# Substitutions in a minibinder against a DUF488 protein

The target is a bacterial DUF488 domain-containing protein.

Target sequence: MPVKTFQIGSPRGSREGLRIGAVRFLPRGVRKQDYARRDLFDVWFPVLAPSRKLLRALKNKDFTAAVRKSFFARYKKEMLASTDAKQAIELLARLGKRTDISVGCYCADEHMCHRSVLHALIRRAARKRM

Starting binder: MPSKQKGYSLERVKEIAREQAKKLGADRSPEMREAIDILAEGYYEGLSPYYFRGHLILDLKFAFLEGGMSEEQVREIVEEVIRELQERL

Structure prediction before any mutation:
């Protein structure tokens, strides 16, 4: 079963399974007990979110194509340089073969969000033999 | 080395956000006013408005939709408040 992606707050799609929020910051204005009911996520999983340092580097910048490309390259580097992130990606790749799971972030457009890079990393890990 | 402190306070960020929300009619209920403060706090904490636009819209969504505003109106409020913060901070 392939791992899927979602936008936090969108209606649940078919076979999304467990919604894993790969974000640094929790939603505000919603009580934590209401997260699942309001279609946010089931699990907060910040180990797969961009670091605070990387996110702070975006402050007061237009999110141009060049800035976005650099941000995604740096996010990929962070994930591949972290043992914890690599192990989490491997775990999700293996779990996705056994049960429905999905990874998500806040952006409406997947291509404007690190979840597209994360999804590619998980799919690559799922294709590798042990 | 650059200071980790901002050149402005959280109260200043809230002041600007509240002023702009009032101009936009986005302060008509306690829930709307609280949502604007949450937006200001997010901006103060360093959430990039360009990267985190979906998060900021989500933060305001339930208070403002319950107040009779559309999702497009919520987006517009978020964008106008953020623009004002960027101009004045």
């Amino acid at each position: 079963m392939p791992v899927k992606t979602f936008q936090i707050g969108s209606p649940r799609g078919s076979r999304e399974g467990l919604r894993i929020g790969a974000v640094r910051f929790l939603p505000r204005g919603v009580r934590k007990q209401d997260y699942a009911r309001r279609d946010l996520f089931d699990v907060w999983f910040p180990v797969l979110a961009p670091s605070r340092k990387l996110l702070r580097a975006l402050k007061n910048k237009d999110f141009t194509a060049a800035v976005r490309k650099s941000f995604f390259a740096r996010y990929k580097k962070e994930m591949l340089a972290s043992t914890d992130a690599k192990q989490a990606i491997e775990l999700l790749a293996r779990l996705g073969k056994r049960t429905d799971i999905s990874v998500g972030c806040y952006c409406a457009d997947e291509h404007m969000c690190h979840r597209s890079v994360l999804h590619a990393l998980i799919r690559r890990a799922a294709r590798k033999r042990m | 080395m650059p200071s980790k402190q901002k050149g402005y306070s959280l109260e200043r960020v809230k002041e600007i956000a509240r002023e702009q929300a009032k101009k936009l009619g986005a302060d008509r209920s306690p829930e709307m006013r609280e949502a604007i403060d949450i937006l200001a706090e997010g901006y103060y904490e360093g959430l990039s408005p360009y990267y985190f636009r979906g998060h900021l819209i989500l933060d305001l969504k339930f208070a403002f939709l319950e107040g009779g505003m559309s999702e497009e109106q919520v987006r517009e409020i978020v964008e106008e408040v953020i623009r004002e913060l960027q101009e004045r901070l």

All structures here are modeled, and every effect on binding is a prediction rather than a measurement.

Round 1. Y51F removes the hydroxyl from a binder helix 3 tyrosine that packs against target L55, L58, F63 and F71 and hydrogen-bonds to H114. Against the starting design, our first reference, the variant shows a predicted loss in affinity and is dropped. It cannot be placed reliably on the target. The hydroxyl's bond may help fix the binder's position in this background.

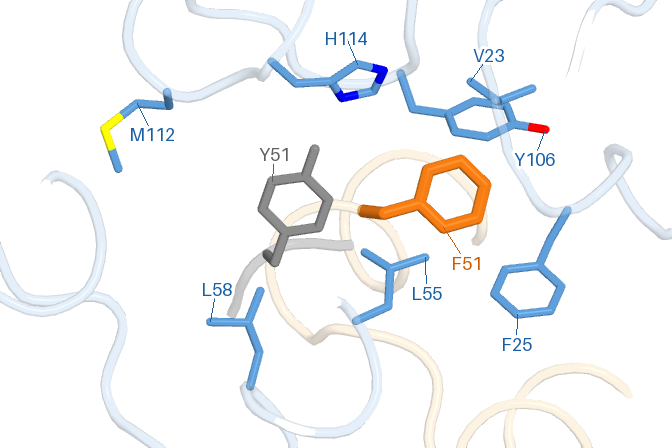
Y51F, laid onto the earlier pose near target F25, L55, L58 and H114, with the old side chain gray, the new one orange and target residues blue. Dashes in these pictures mark polar contacts in a single prediction; the text goes by what most predictions agree on, which may be fewer bonds.

Round 2. E41D/D59V changes binder E41 in helix 2, which grazes target R28, and D59 in helix 3, which packs against R28 and hydrogen-bonds to its backbone. Think of the pair as a predicted downgrade to binding; the reference stays. No dependable pose emerges. Valine cannot make aspartate's hydrogen bond, a plausible cause, but neither substitution is tested alone.

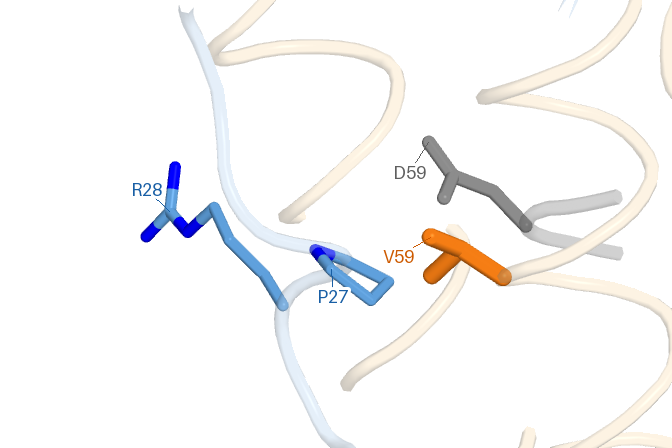
D59V beside target P27 and R28.

Round 3. Q5E puts a negative charge on a binder loop residue with no lasting target contact. The short version: likely better binding, and this becomes the reference. E5 makes no persistent contact either, although binder Y50 gains a hydrogen bond to target D62. The contacts do not explain how the substitution helps.

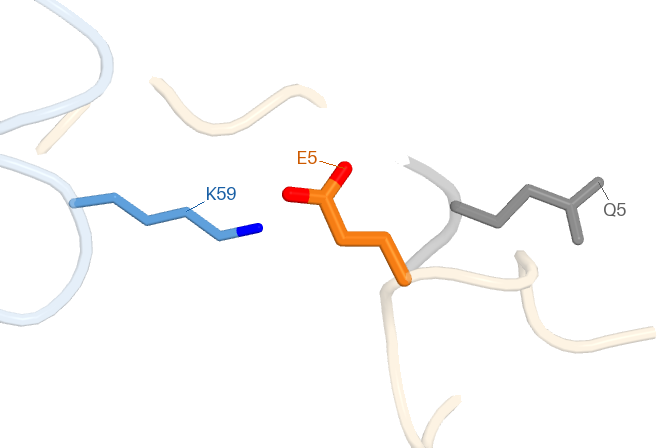
Q5E with target K59.

Round 4. L65E replaces a binder helix 3 leucine that has no regular contact with the target. Given this substitution, the variant is expected to fall far short of the reference in binding, and it is discarded. Its placement is uncertain, so contacts offer no explanation. Trading a hydrophobic side chain for a charge may unsettle the helix in this version of the binder.

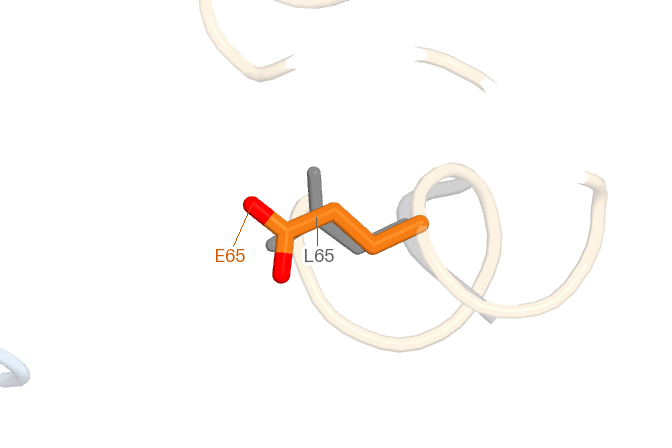
L65E, laid onto the earlier pose, with no target residue close enough to draw.

Round 5. K61R alters the binder helix 3 lysine that hydrogen-bonds to the backbone of target G9. Predicted binding after the substitution: sharply reduced, so K61 stays. The model settles on no trustworthy arrangement. Since the charge is preserved, arginine's broader, flat end may fit this backbone site less well than lysine's compact amine.

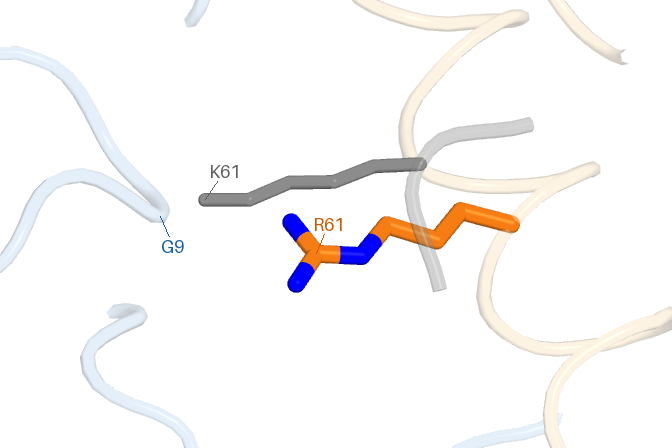
K61R next to target G9.

Round 6. F62M replaces a binder helix 3 ring that rests against target V30 and R38. The variant shows a large predicted loss in affinity and is set aside. Where it sits on the target is unresolved. Methionine is hydrophobic too, so the site probably needs the breadth and rigidity of the ring.

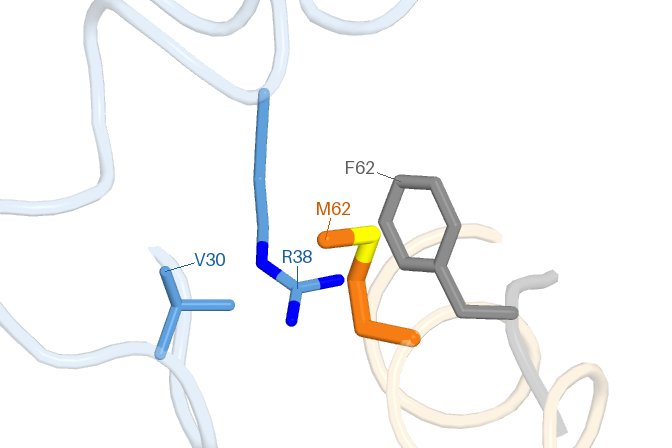
F62M with target V30 and R38.

Round 7. I38Y/G42Q enlarges two binder helix 2 residues. I38 packs against target R28 and makes a backbone hydrogen bond with it, while G42 only brushes it. Think of this as a likely downgrade to binding, which is not kept. The complex cannot be modeled with confidence. Added bulk could crowd R28, though the two effects cannot be separated.

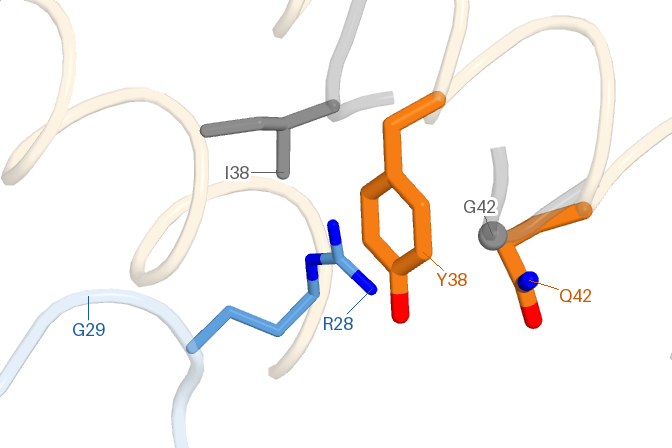
I38Y/G42Q near target R28 and G29.

Round 8. P49S changes a proline in the binder loop just before helix 3, which has no stable target contact. The short version: likely much better binding, and the variant becomes the reference. S49 hydrogen-bonds to the backbone of target K61, and its neighbors rearrange. Binder E45 gains a backbone hydrogen bond with target K59, and G46 pairs backbone to backbone with target N60. Binder L47 moves from target F25 to K59, S48 leaves target L58, and K6 no longer sits near the like charge of K59. Removing proline's constraint probably lets the loop lie along the target's K59–K61 stretch.

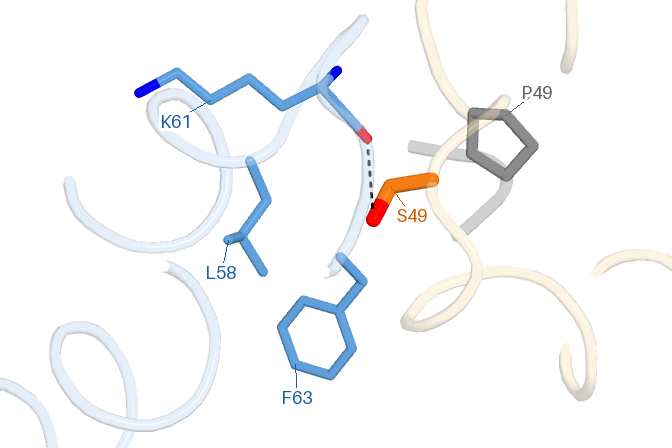
P49S with target L58, K61 and F63.

Round 9. L47Y/D59P changes the binder loop leucine lying against target K59 and the aspartate that packs on target R28 and now hydrogen-bonds to the R28 and G29 backbone. The variant is expected to bind far less well than the reference and is dropped. Y47 keeps the K59 contact, but P59 only skims R28, and binder S49 loses its bond to target K61. New contacts, binder E41 with R28 and Y51 with target C107, evidently do not compensate. Proline is the likelier culprit, since it removes the aspartate's bonds and strains a helix, but it is not isolated.

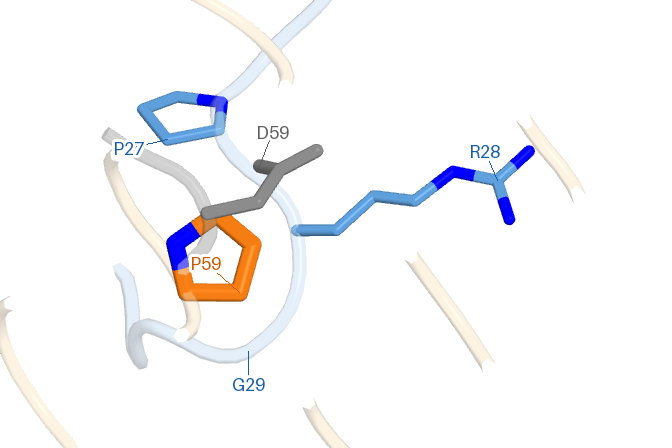
D59P beside target P27, R28 and G29.

Round 10. L47N puts a small polar residue in place of the binder leucine against target K59. Binding after the substitution: tentatively about unchanged, and the reference stands. N47 still packs against K59 and adds a hydrogen bond to it, while binder S49 loses its bond to target K61. These may offset each other, and position 47 appears not to need a hydrophobic residue.

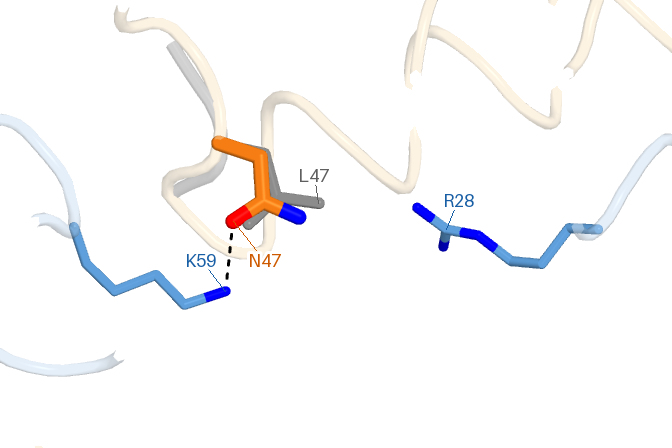
L47N with target R28 and K59.

Round 11. H55Q replaces a binder helix 3 histidine that lies against target F25 and Y106 and hydrogen-bonds to the L26 backbone. The variant shows essentially no predicted change in affinity and is not adopted. Q55 retains only the Y106 contact, suggesting that the F25 and L26 interactions are dispensable here.

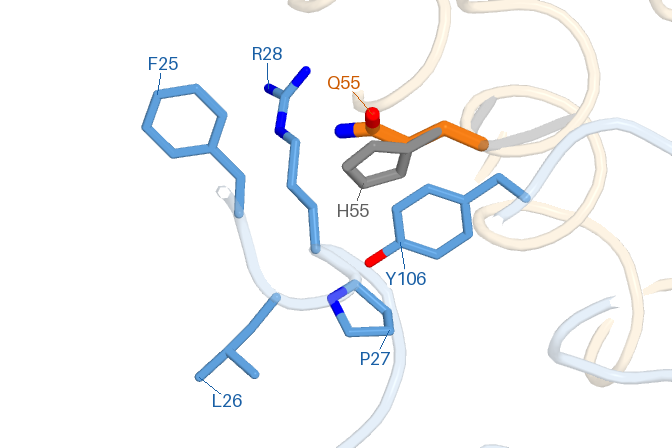
H55Q among target F25, L26, P27, R28 and Y106.

Round 12. G42K/L47K introduces lysines where binder G42 grazes target R28 and L47 packs against target K59. Think of the pair as roughly neutral for predicted binding; the reference stays. K47 keeps the packing, while K42 brings a like charge near R28. Binder E45 loses its bonds to R28 and K59, and binder K61 its bond to target G9. Binder Y50 gains packing and a hydrogen bond to the backbone at target D109, which may balance those losses.

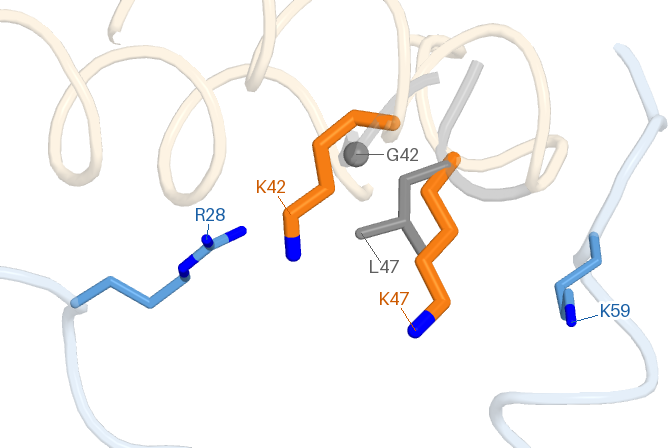
G42K/L47K with target R28 and K59.

Round 13. Y51F returns, now in a binder carrying Q5E/P49S, where Y51 still sits among target L55, L58, F63 and F71 and bonds to H114. The short version: likely no real change in binding, and tyrosine is retained. F51 loses the hydrogen bond but keeps the hydrophobic contacts, and binder Y50 gains packing with target F63. The contrast with round 1 suggests that the hydroxyl matters less once the neighboring loop is better anchored.

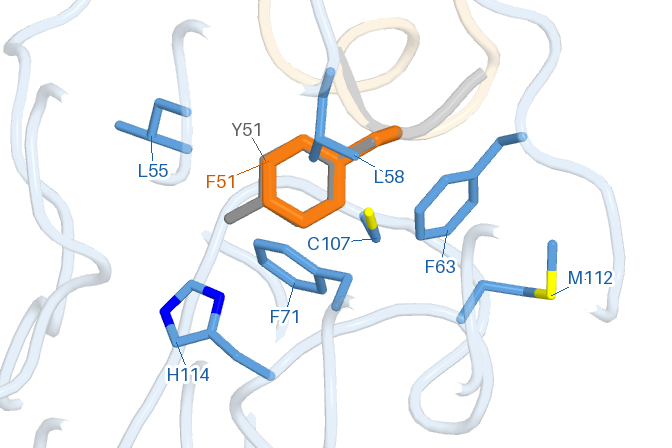
Y51F among target L55, L58, F63, F71 and H114.

Round 14. E31R/Q86K adds positive charge in binder helices 2 and 4, at positions without sustained target contact. Given both substitutions, the variant is expected to surpass the reference in binding, and it takes over that role. Binder R31 only just reaches target G29, and K86 only just reaches target D62. Attraction between K86 and D62 is conceivable, but such faint contacts explain little, and neither substitution can take the credit alone.

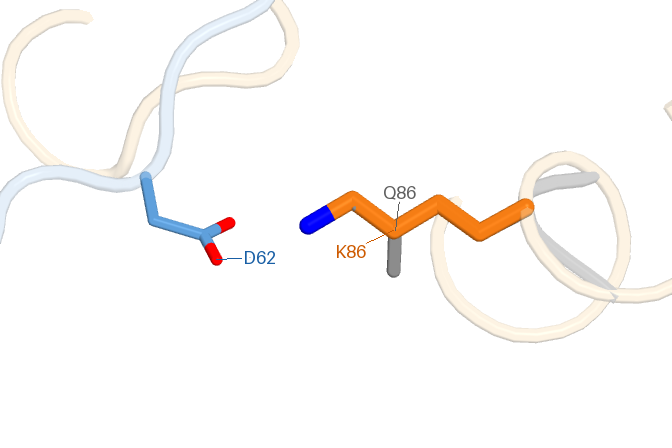
Q86K near target D62.

Round 15. G42D/L65E places acids at binder G42, which brushes target R28, and L65, which has no lasting target contact. Predicted binding afterward: about unchanged, so neither is carried forward. D42 forms a salt bridge with R28, and E65 with target R38. Binder R31 pairs with target D34 but also presses against the like-charged target R31, and binder L58 loses target L40. Gains and losses may cancel. The penalty for L65E in round 4 evidently depends on the surrounding sequence.

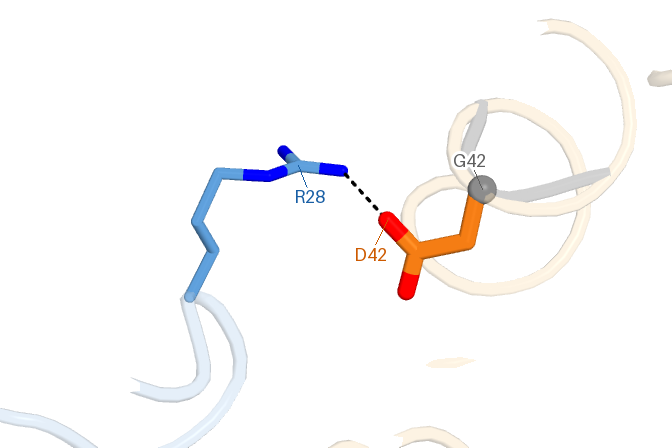
G42D beside target R28.

Round 16. L58A shortens a binder helix 3 leucine that packs against target P27, L40 and Y106. The variant shows a predicted loss in affinity, and leucine stays. A58 reaches only Y106, while binder Y50 picks up target C107. Alanine probably leaves the hydrophobic space beside P27 and L40 underfilled.

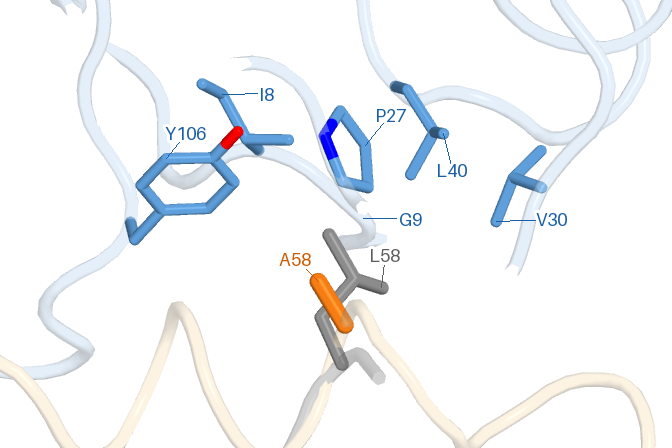
L58A with target P27, L40 and Y106.

Round 17. E41Q/F62L neutralizes the binder glutamate grazing target R28 and replaces the ring that now packs against target V30, R38 and L40. Think of this as a large predicted downgrade to binding, and it is dropped. Q41 still grazes R28, but L62 keeps only V30. Together with round 6, this points to loss of the ring, although E41Q may contribute.

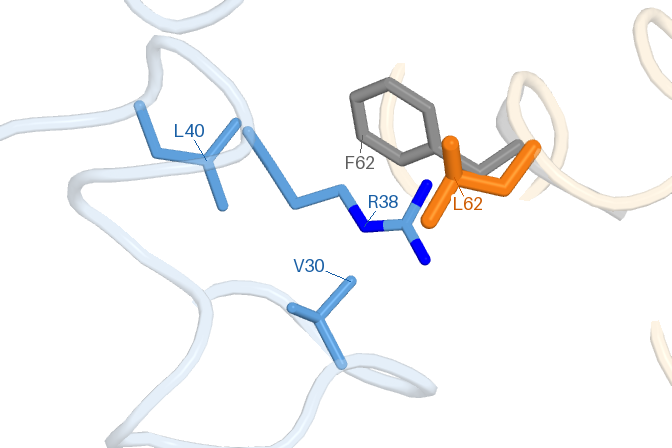
F62L with target V30, R38 and L40.

The best design is the round 14 variant, Q5E/E31R/P49S/Q86K, which has a confidently modeled interface and is predicted to bind far better than the start.

Final binder: MPSKEKGYSLERVKEIAREQAKKLGADRSPRMREAIDILAEGYYEGLSSYYFRGHLILDLKFAFLEGGMSEEQVREIVEEVIRELKERL

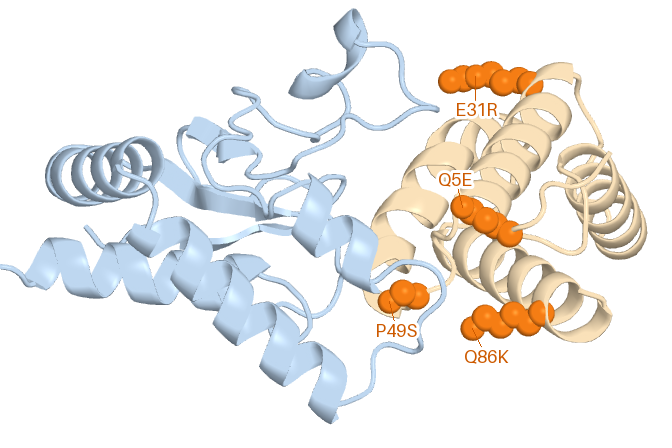
The final complex, with the target pale blue, the binder pale orange and the side chains that differ from the start as orange spheres.

The predictions favor a binder whose helix 3 fills the target's hydrophobic patches. That means an aromatic ring at binder position 51 against target L55, L58, F63 and F71, with tyrosine the safer choice. It also means leucine at 58 against target P27, L40 and Y106, and phenylalanine at 62 against target V30, R38 and L40.

Among polar contacts, the models favor lysine at binder position 61 for the target G9 backbone, and probably aspartate at 59 for target R28. Binder E45 and E66 also form salt bridges with target R28 and R38, though neither is tested by substitution. Serine at 49 appears to let the binder loop follow the target backbone around K59 and N60. E5 and the R31/K86 pair are favored for less clear reasons, while positions 47 and 55 tolerate the polar replacements tried.

The predictions argue against proline at 49 and probably at 59, alanine at 58, arginine at 61 and nonaromatic residues at 62. Extra salt bridges do not guarantee a predicted gain, and a substitution's effect can change when the rest of the binder changes.